A phenylalanine on a helix marks this site, with lysines beside it and a loop carrying a second phenylalanine nearby. The target is a nucleotide-binding domain-containing protein from Bacilli, possibly a single domain of it, and the binder is an 80-residue minibinder. All structures and outcomes here are computed predictions, untested by experiment.

Target sequence: MEDLYPAINEKYYVKIDCRVKGKGFSLMPITKYLEKFAPTFNKYIPAKFEVQCKIDETNCPSYDKVLWKVKNVGNEAKKRNCVRGQITERGKSITEPTSFSGPHYIECYLIKDSVCVAIGHVDVPIGENN

Starting binder: SLSREVSEVVGLFKPEVQRILTRIGDRALRIFREQGLRPAVAYLSRPENKEALRRYVEPPGIDLLFLTLKALHAAAARAQ

The two are predicted to dock like this:
Amino acid sequence: MEDLYPAINEKYYVKIDCRVKGKGFSLMPITKYLEKFAPTFNKYIPAKFEVQCKIDETNCPSYDKVLWKVKNVGNEAKKRNCVRGQITERGKSITEPTSFSGPHYIECYLIKDSVCVAIGHVDVPIGENN
Amino acid sequence: SLSREVSEVVGLFKPEVQRILTRIGDRALRIFREQGLRPAVAYLSRPENKEALRRYVEPPGIDLLFLTLKALHAAAARAQ
């Protein structure tokens, strides 16, 4: 009984609105940030930023709760024993700091009658300027 | 246009930062127009431009900004 993830019956979709913020910056969508601030070959968010995600759009007519997963799987996370991937219950939004370089992703799960009926996903690349 | 792309980047900052960035951006655009890419990049690389922002923006954000401005000017030069 070590796996507590809900059963999955993905009948609906959900989109995540993912925004980024740093000191001195306005809050903006991650896609706009990556388009305007990352050169073609360096598409990443630097340290000392903050990522805010919320449910943007879904065709699910009703759900009981939202679960969130933040996964950091880069080599630095592994070296520091900081690989994250646990699912937590939050409201309709989460906020995460940009602490380590490496690939990250954020997922949300819409739960209806103890079943996951929609999964949302967004990639969050974190790095350093070179 | 290069001017529009620079203005869009500047617009993503809070107002107090925008005033500094507008001055730097306008000067870089003038240099680019009059002298070309290399002098504009040299201007954008001056340490005093980064120093003007240190009270308002964290160092990784400052570095990202100036890399972005230089890349925009380089892309504009290539399109000519």
């Amino acid at each position: 009984m070590e796996d507590l993830y809900p059963a999955i019956n993905e009948k609906y979709y959900v989109k995540i609105d993912c925004r980024v913020k740093g000191k001195g910056f306005s809050l903006m969508p991650i896609t706009k940030y990556l388009e305007k601030f990352a050169p073609t070959f360096n598409k990443y968010i630097p340290a000392k930023f903050e990522v805010q995600c919320k449910i943007d759009e879904t065709n699910c007519p009703s759900y009981d709760k939202v679960l969130w997963k933040v996964k950091n799987v880069g080599n630095e996370a592994k070296k520091r024993n900081c690989v994250r991937g646990q699912i937590t219950e939050r409201g309709k939004s989460i906020t995460e700091p940009t602490s380590f370089s490496g690939p990250h992703y954020i997922e949300c799960y819409l739960i209806k009658d103890s079943v996951c009926v929609a999964i949302g996903h967004v990639d969050v690349p974190i790095g350093e300027n070179n | 246009s290069l001017s529009r792309e620079v203005s869009e980047v500047v617009g993503l900052f809070k107002p107090e930062v925008q005033r500094i960035l507008t001055r730097i951006g306008d000067r870089a655009l003038r240099i680019f127009r009059e002298q070309g890419l290399r002098p504009a990049v040299a201007y954008l690389s001056r340490p005093e431009n980064k120093e003007a922002l240190r009270r308002y923006v964290e160092p990784p954000g400052i570095d990202l900004l100036f890399l972005t401005l230089k890349a925009l000017h380089a892309a504009a030069a290539r399109a000519q």

The helical phenylalanine is target F37, and the loop one is F25. The binder approaches them with the end of its first helix, two loops and its fifth helix. Each trial makes substitutions in the binder and is compared with the current lead, at first the starting design.

Does T to I at position 68 leave predicted binding better or worse?

Prediction: Far worse. Binder T68, on the fifth helix, rests against target F37. With isoleucine, the binder has no reliable placement. Extra bulk or the missing hydroxyl could be responsible.

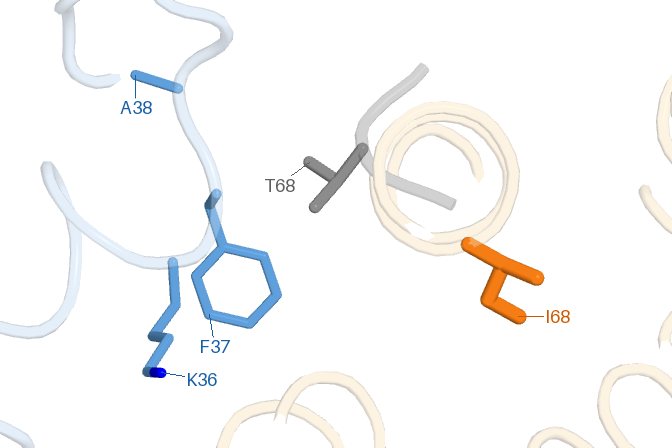
T to I at position 68, overlaid on the lead's pose, with the old side chain gray, the new one orange and target K36, F37 and A38 blue. Dashes in these pictures mark polar contacts in a single prediction; the text counts only contacts that most of the models share.

Does F to Y at position 13 push the predicted affinity up or down?

Prediction: Far down. Binder F13 reaches from a loop to both target F25 and F37, and the variant's pose is uncertain. Tyrosine adds only a hydroxyl, so this aromatic patch may have little room for a polar tip.

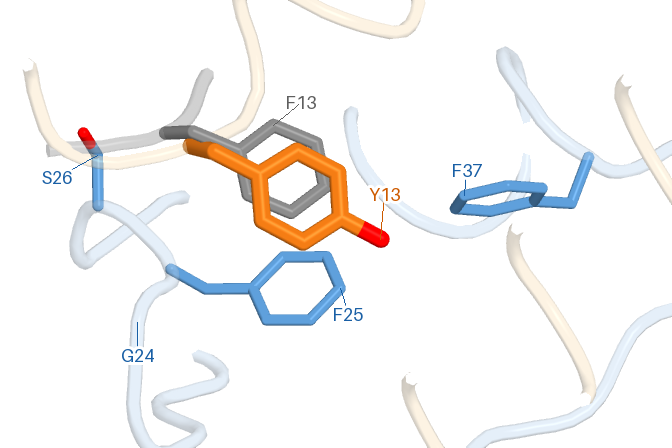
F to Y at position 13, near target F25, S26 and F37.

Do E to I at position 8 and L to Q at position 64 tend to improve or spoil modelled binding?

Prediction: They seem to do neither, and the lead stays. On the first helix, isoleucine still touches target K36 but loses the salt bridge E8 made. On the fifth, glutamine keeps leucine's contacts with target Y33, F37 and P46, and adds hydrogen bonds to Y33 and the Y44 backbone. The changes may offset each other, or both may matter little.

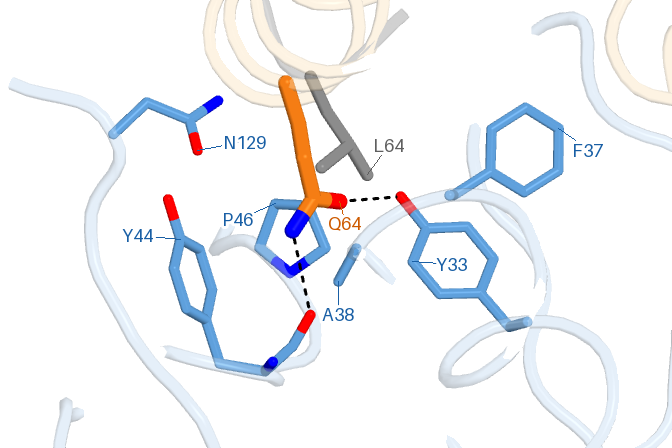
L to Q at position 64, near target Y33, F37, Y44 and P46.

Is the binder expected to bind better or worse with T to V at position 68?

Prediction: Worse. Threonine's contact with target F37 gives way to an unresolved pose. Valine is almost the same shape, so size alone cannot explain both failures here. The hydroxyl probably matters, and isoleucine's bulk may add to the cost.

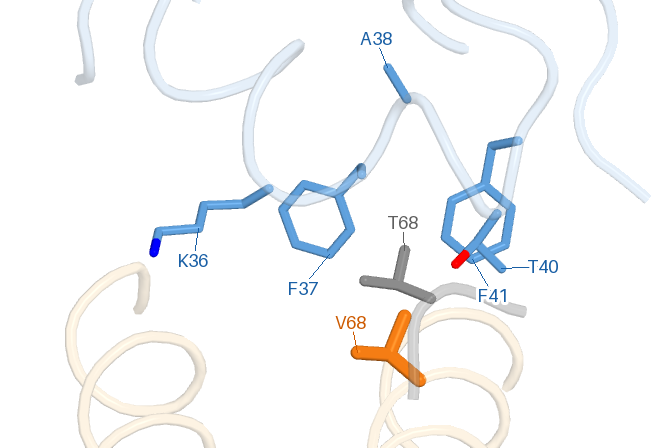
T to V at position 68, near target K36, F37 and F41.

Which way do V to F at position 10 and Y to H at position 56 move the computed affinity?

Prediction: Down. Binder V10, on the first helix, has no lasting contact with the target, while Y56, in a loop, forms a backbone hydrogen bond with target G24. The variant cannot be placed dependably, and this trial cannot separate the two substitutions.

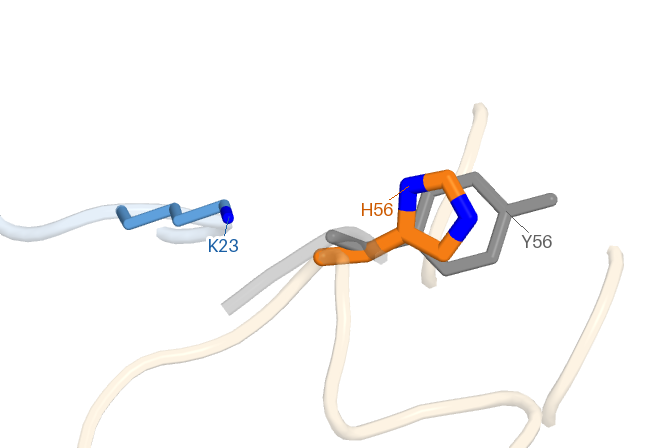
Y to H at position 56, near target K23.

Would you expect L to E at position 12 to improve or spoil binding?

Prediction: It spoils it badly. Binder L12 ends the first helix, nestling among target M28, K32, K36 and F37 while its backbone bonds to S26. Glutamate yields no clear binding pose. The lysines might seem to invite an acid, but their hydrocarbon stems, together with methionine and phenylalanine, probably make this a greasy pocket.

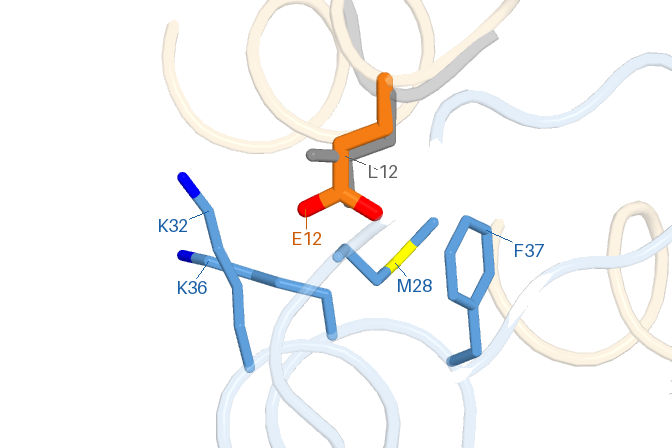
L to E at position 12, overlaid on the lead's pose, among target M28, K32, K36 and F37.

Do G to K at position 61 and D to H at position 63 make predicted binding better or worse?

Prediction: Far worse. Both sit early in the fifth helix, where G61 grazes target F25 and F49, and D63 grazes N129. The variant finds no settled position. Lysine may crowd the space glycine leaves, or removing an acid may be costly near a lysine-rich surface, but neither cause is isolated.

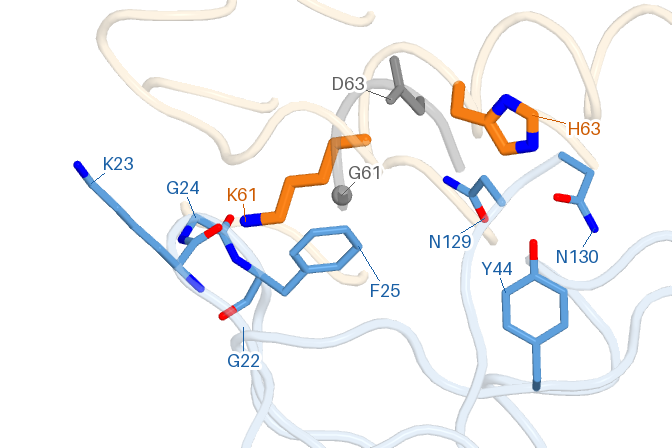
G to K at position 61 and D to H at position 63, overlaid on the lead's pose, near target K23, F25, Y44 and N129.

Does F to I at position 13 raise or lower the modelled affinity?

Prediction: It lowers it. The pose that holds F13 against target F25 and F37 becomes doubtful. Isoleucine is hydrophobic but branched and shorter. Taken with the tyrosine result, this suggests a need for a flat, wholly nonpolar ring.

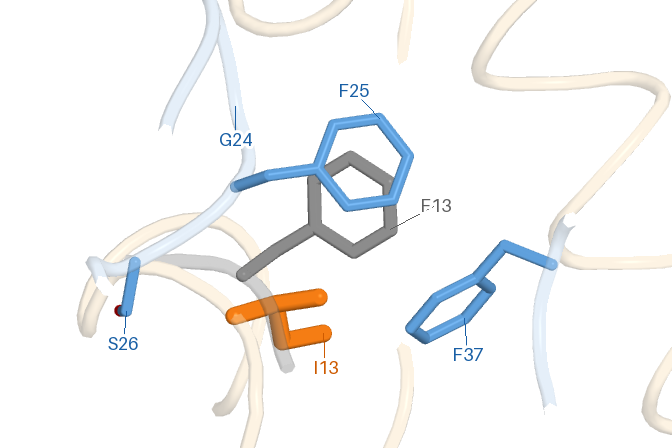
F to I at position 13, near target F25, S26 and F37.

Does P to I at position 60 tend to help or harm predicted binding?

Prediction: It helps, and I60 enters the lead. At the start of the fifth helix, proline only brushes target P46 and A47, whereas isoleucine sits firmly against P46. Elsewhere, binder V57 loses contact with target F25, and binder E58 with target K48. Better nonpolar packing plausibly outweighs those losses, though removing proline also frees the backbone.

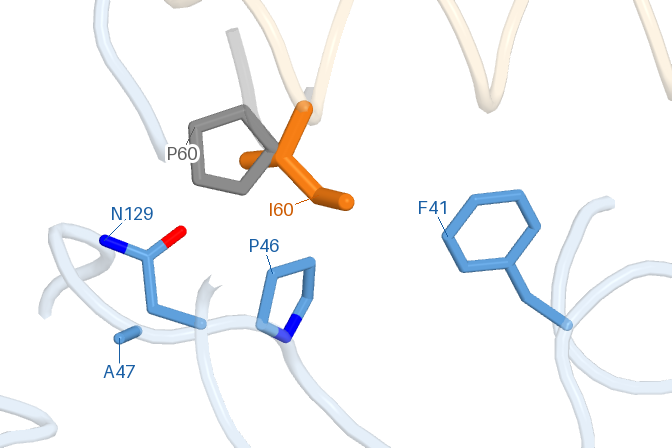
P to I at position 60, near target F41, P46 and A47.

Does Y to H at position 56, on its own, leave modelled binding better or worse?

Prediction: Neither; it looks about equal, so tyrosine stays. Histidine keeps the backbone hydrogen bond to target G24, which needs no particular side chain, although binder V9 slips off target F37. This casts suspicion on the phenylalanine at position 10 in the earlier pair, but the lead has changed since then.

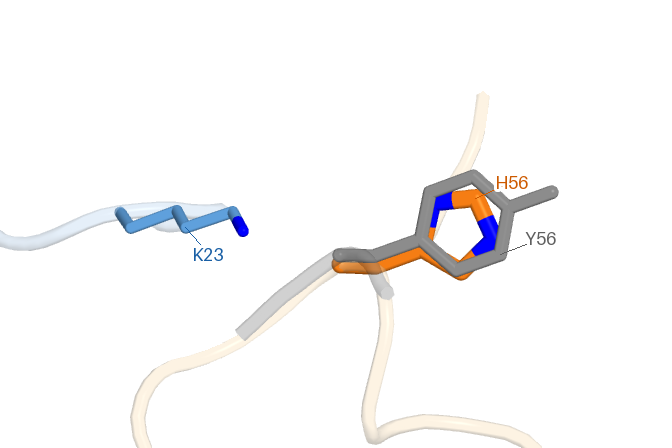
Y to H at position 56, near target K23.

Do G to F at position 61 and L to S at position 67 push the expected affinity up or down?

Prediction: Far down. In the lead, G61 skims target F25 and L67 leans on target F41. The variant has no trustworthy pose. Both pairs that enlarge position 61 fare badly, suggesting tight space, but losing leucine's nonpolar contact could also explain this result.

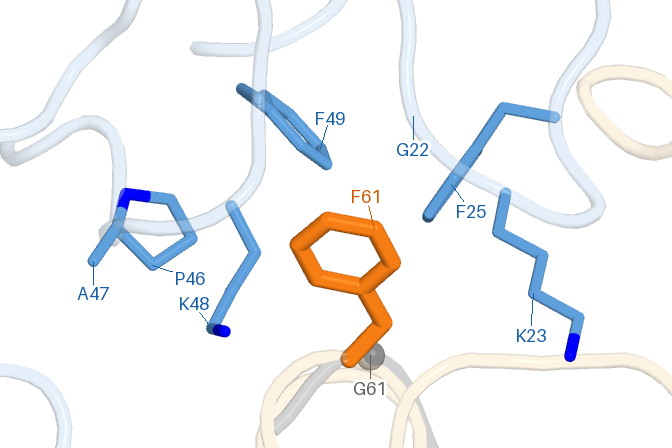
G to F at position 61, near target F25, P46, K48 and F49.

Does L to V at position 12 improve or spoil computed binding?

Prediction: It spoils it severely. Leucine's fit among target M28, K32, K36 and F37 is replaced by an uncertain placement. Being nonpolar is apparently not enough: valine is shorter and less comfortable in a helix, and may leave the pocket unfilled.

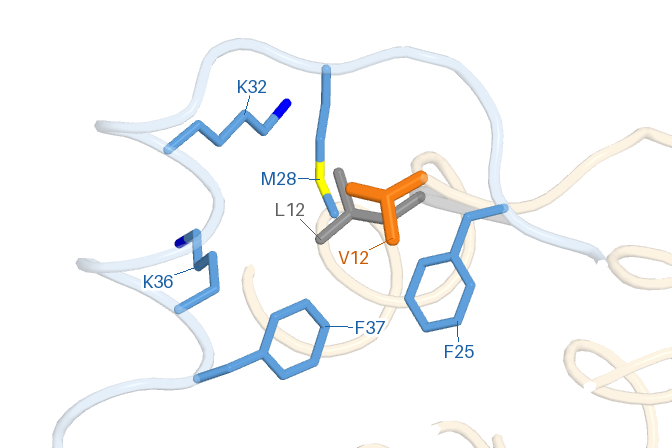
L to V at position 12, near target M28, K32, K36 and F37.

Is predicted binding better or worse after K to E at position 14?

Prediction: Better, and E14 joins I60 in the lead. This loop residue keeps its contact and backbone hydrogen bond with target G24. Glutamate adds a salt bridge to target K21 and a contact with F25. Replacing a positive charge near a lysine with a negative one is the likely source of the gain.

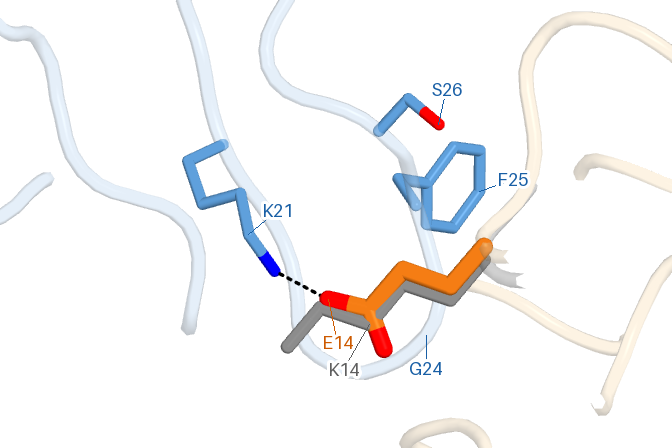
K to E at position 14, near target K21, G24 and F25.

Do L to H at position 12 and F to K at position 13 send the modelled affinity up or down?

Prediction: Far down. In the lead, these neighbours cover target F25, M28 and F37, and both bond to S26 through their backbones. The variant's position is unresolved. Polar side chains probably suit this patch poorly, although the blame cannot be divided between them.

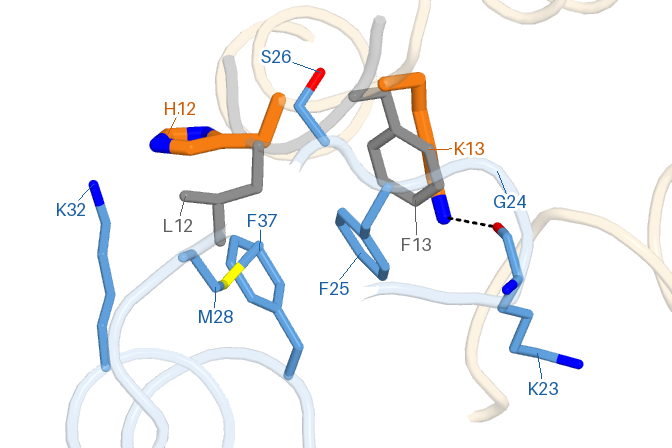
L to H at position 12 and F to K at position 13, near target F25, S26, M28 and F37.

With E14 in place, does Y to H at position 56 improve or spoil predicted binding?

Prediction: It seems to do neither, and the lead is unchanged. The backbone bond to target G24 survives, and binder E58 gains a backbone bond to target K23 without evident benefit. Either ring appears acceptable here.

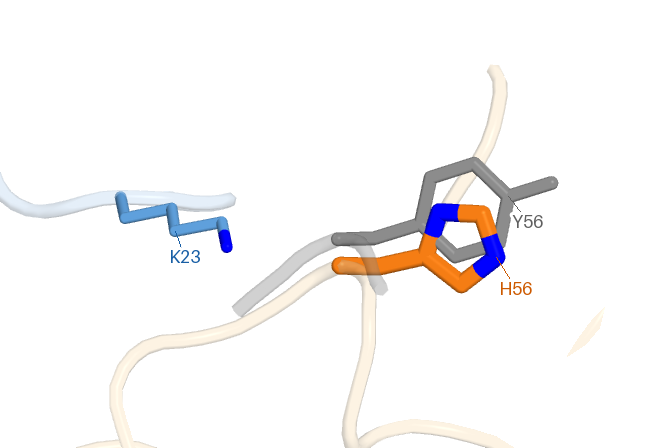
Y to H at position 56 in the lead carrying E14, near target K23.

Does R to Y at position 55 leave expected binding better or worse?

Prediction: About equal, so arginine stays. In this loop, arginine only grazes target K23, while the tyrosine variant reaches it with a backbone hydrogen bond. Neither side chain seems to contribute much directly.

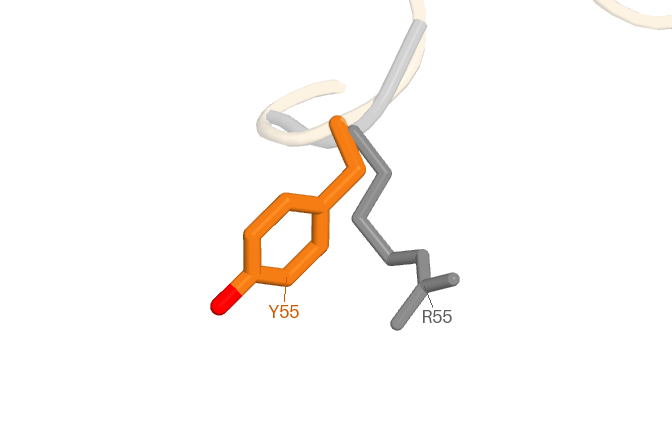
R to Y at position 55, with no target residue close enough to draw.

Does E to H at position 14 move the predicted affinity up or down?

Prediction: Down. Histidine retains the contact and backbone bond with target G24, but loses the salt bridge to K21 and the contact with F25. Since both lysine and histidine trail glutamate, negative charge is probably what this position rewards.

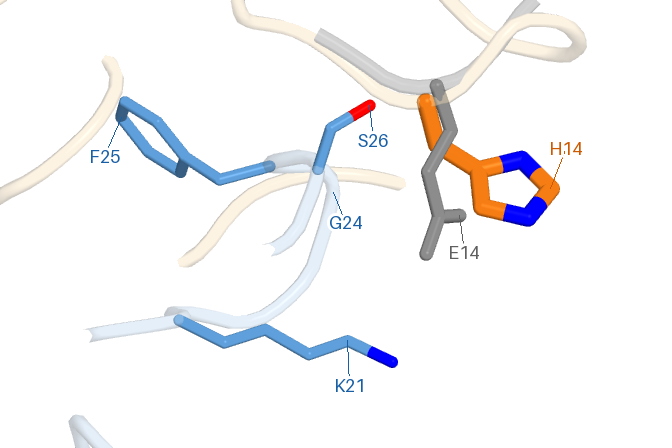
E to H at position 14, near target K21, G24 and F25.

Do L to P at position 64 and L to V at position 65 tend to improve or spoil modelled binding?

Prediction: They improve it, and both enter the lead. On the fifth helix, L64 touches target F25, Y33, F37 and F41, while proline keeps only F37. Valine reaches F25, where L65 had no steady contact with the target.

The surroundings shift too. Binder E58 gains a backbone bond to target K23 and a contact with F49. Binder T68 exchanges its contact with F37 for a hydrogen bond to the target K36 backbone. Binder Y56 loses its bond to G24, and L67 leaves F41. Proline often distorts a helix, so this one may have reseated, but neither substitution can take the credit alone.

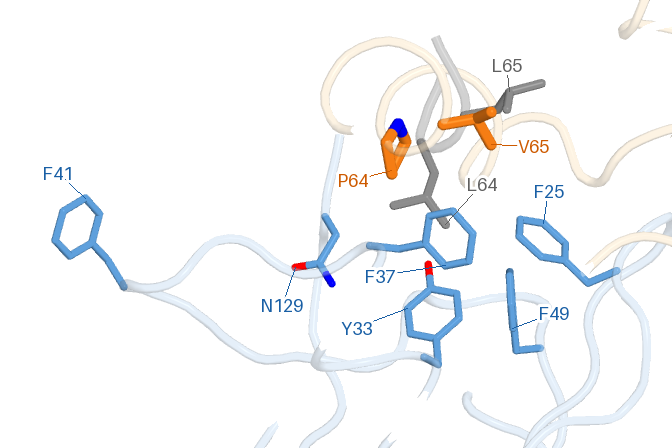
L to P at position 64 and L to V at position 65, near target F25, Y33, F37 and F41.

This design, carrying E14, I60, P64 and V65, is the best overall. It is predicted to bind far better than the start, with a confidently modelled interface.

Final binder: SLSREVSEVVGLFEPEVQRILTRIGDRALRIFREQGLRPAVAYLSRPENKEALRRYVEPIGIDPVFLTLKALHAAAARAQ

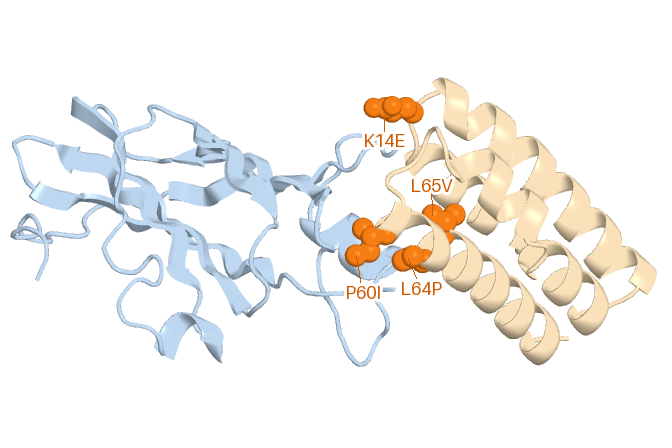
The whole final complex, with the target pale blue, the binder pale orange and side chains that differ from the start as orange spheres.

The predictions favor a binder that covers target F25 and F37 with closely fitted nonpolar side chains. Leucine at position 12 fills the pocket beside M28, K32 and K36, and phenylalanine at position 13 spans the two target rings. Around that core, they favor glutamate at 14 facing K21, isoleucine at 60 against P46, threonine with its hydroxyl at 68, and proline and valine together at 64 and 65. Backbone hydrogen bonds to target K23, G24 and S26 secure the binder's loops and the end of its first helix.

Positions 55 and 56 tolerate the substitutions tried there singly. The predictions argue against polar or smaller side chains at 12 and 13, purely nonpolar replacements at 68, and giving up the acid at 14. Bulk at 10 or 61 also looks risky, though that evidence comes only from paired substitutions.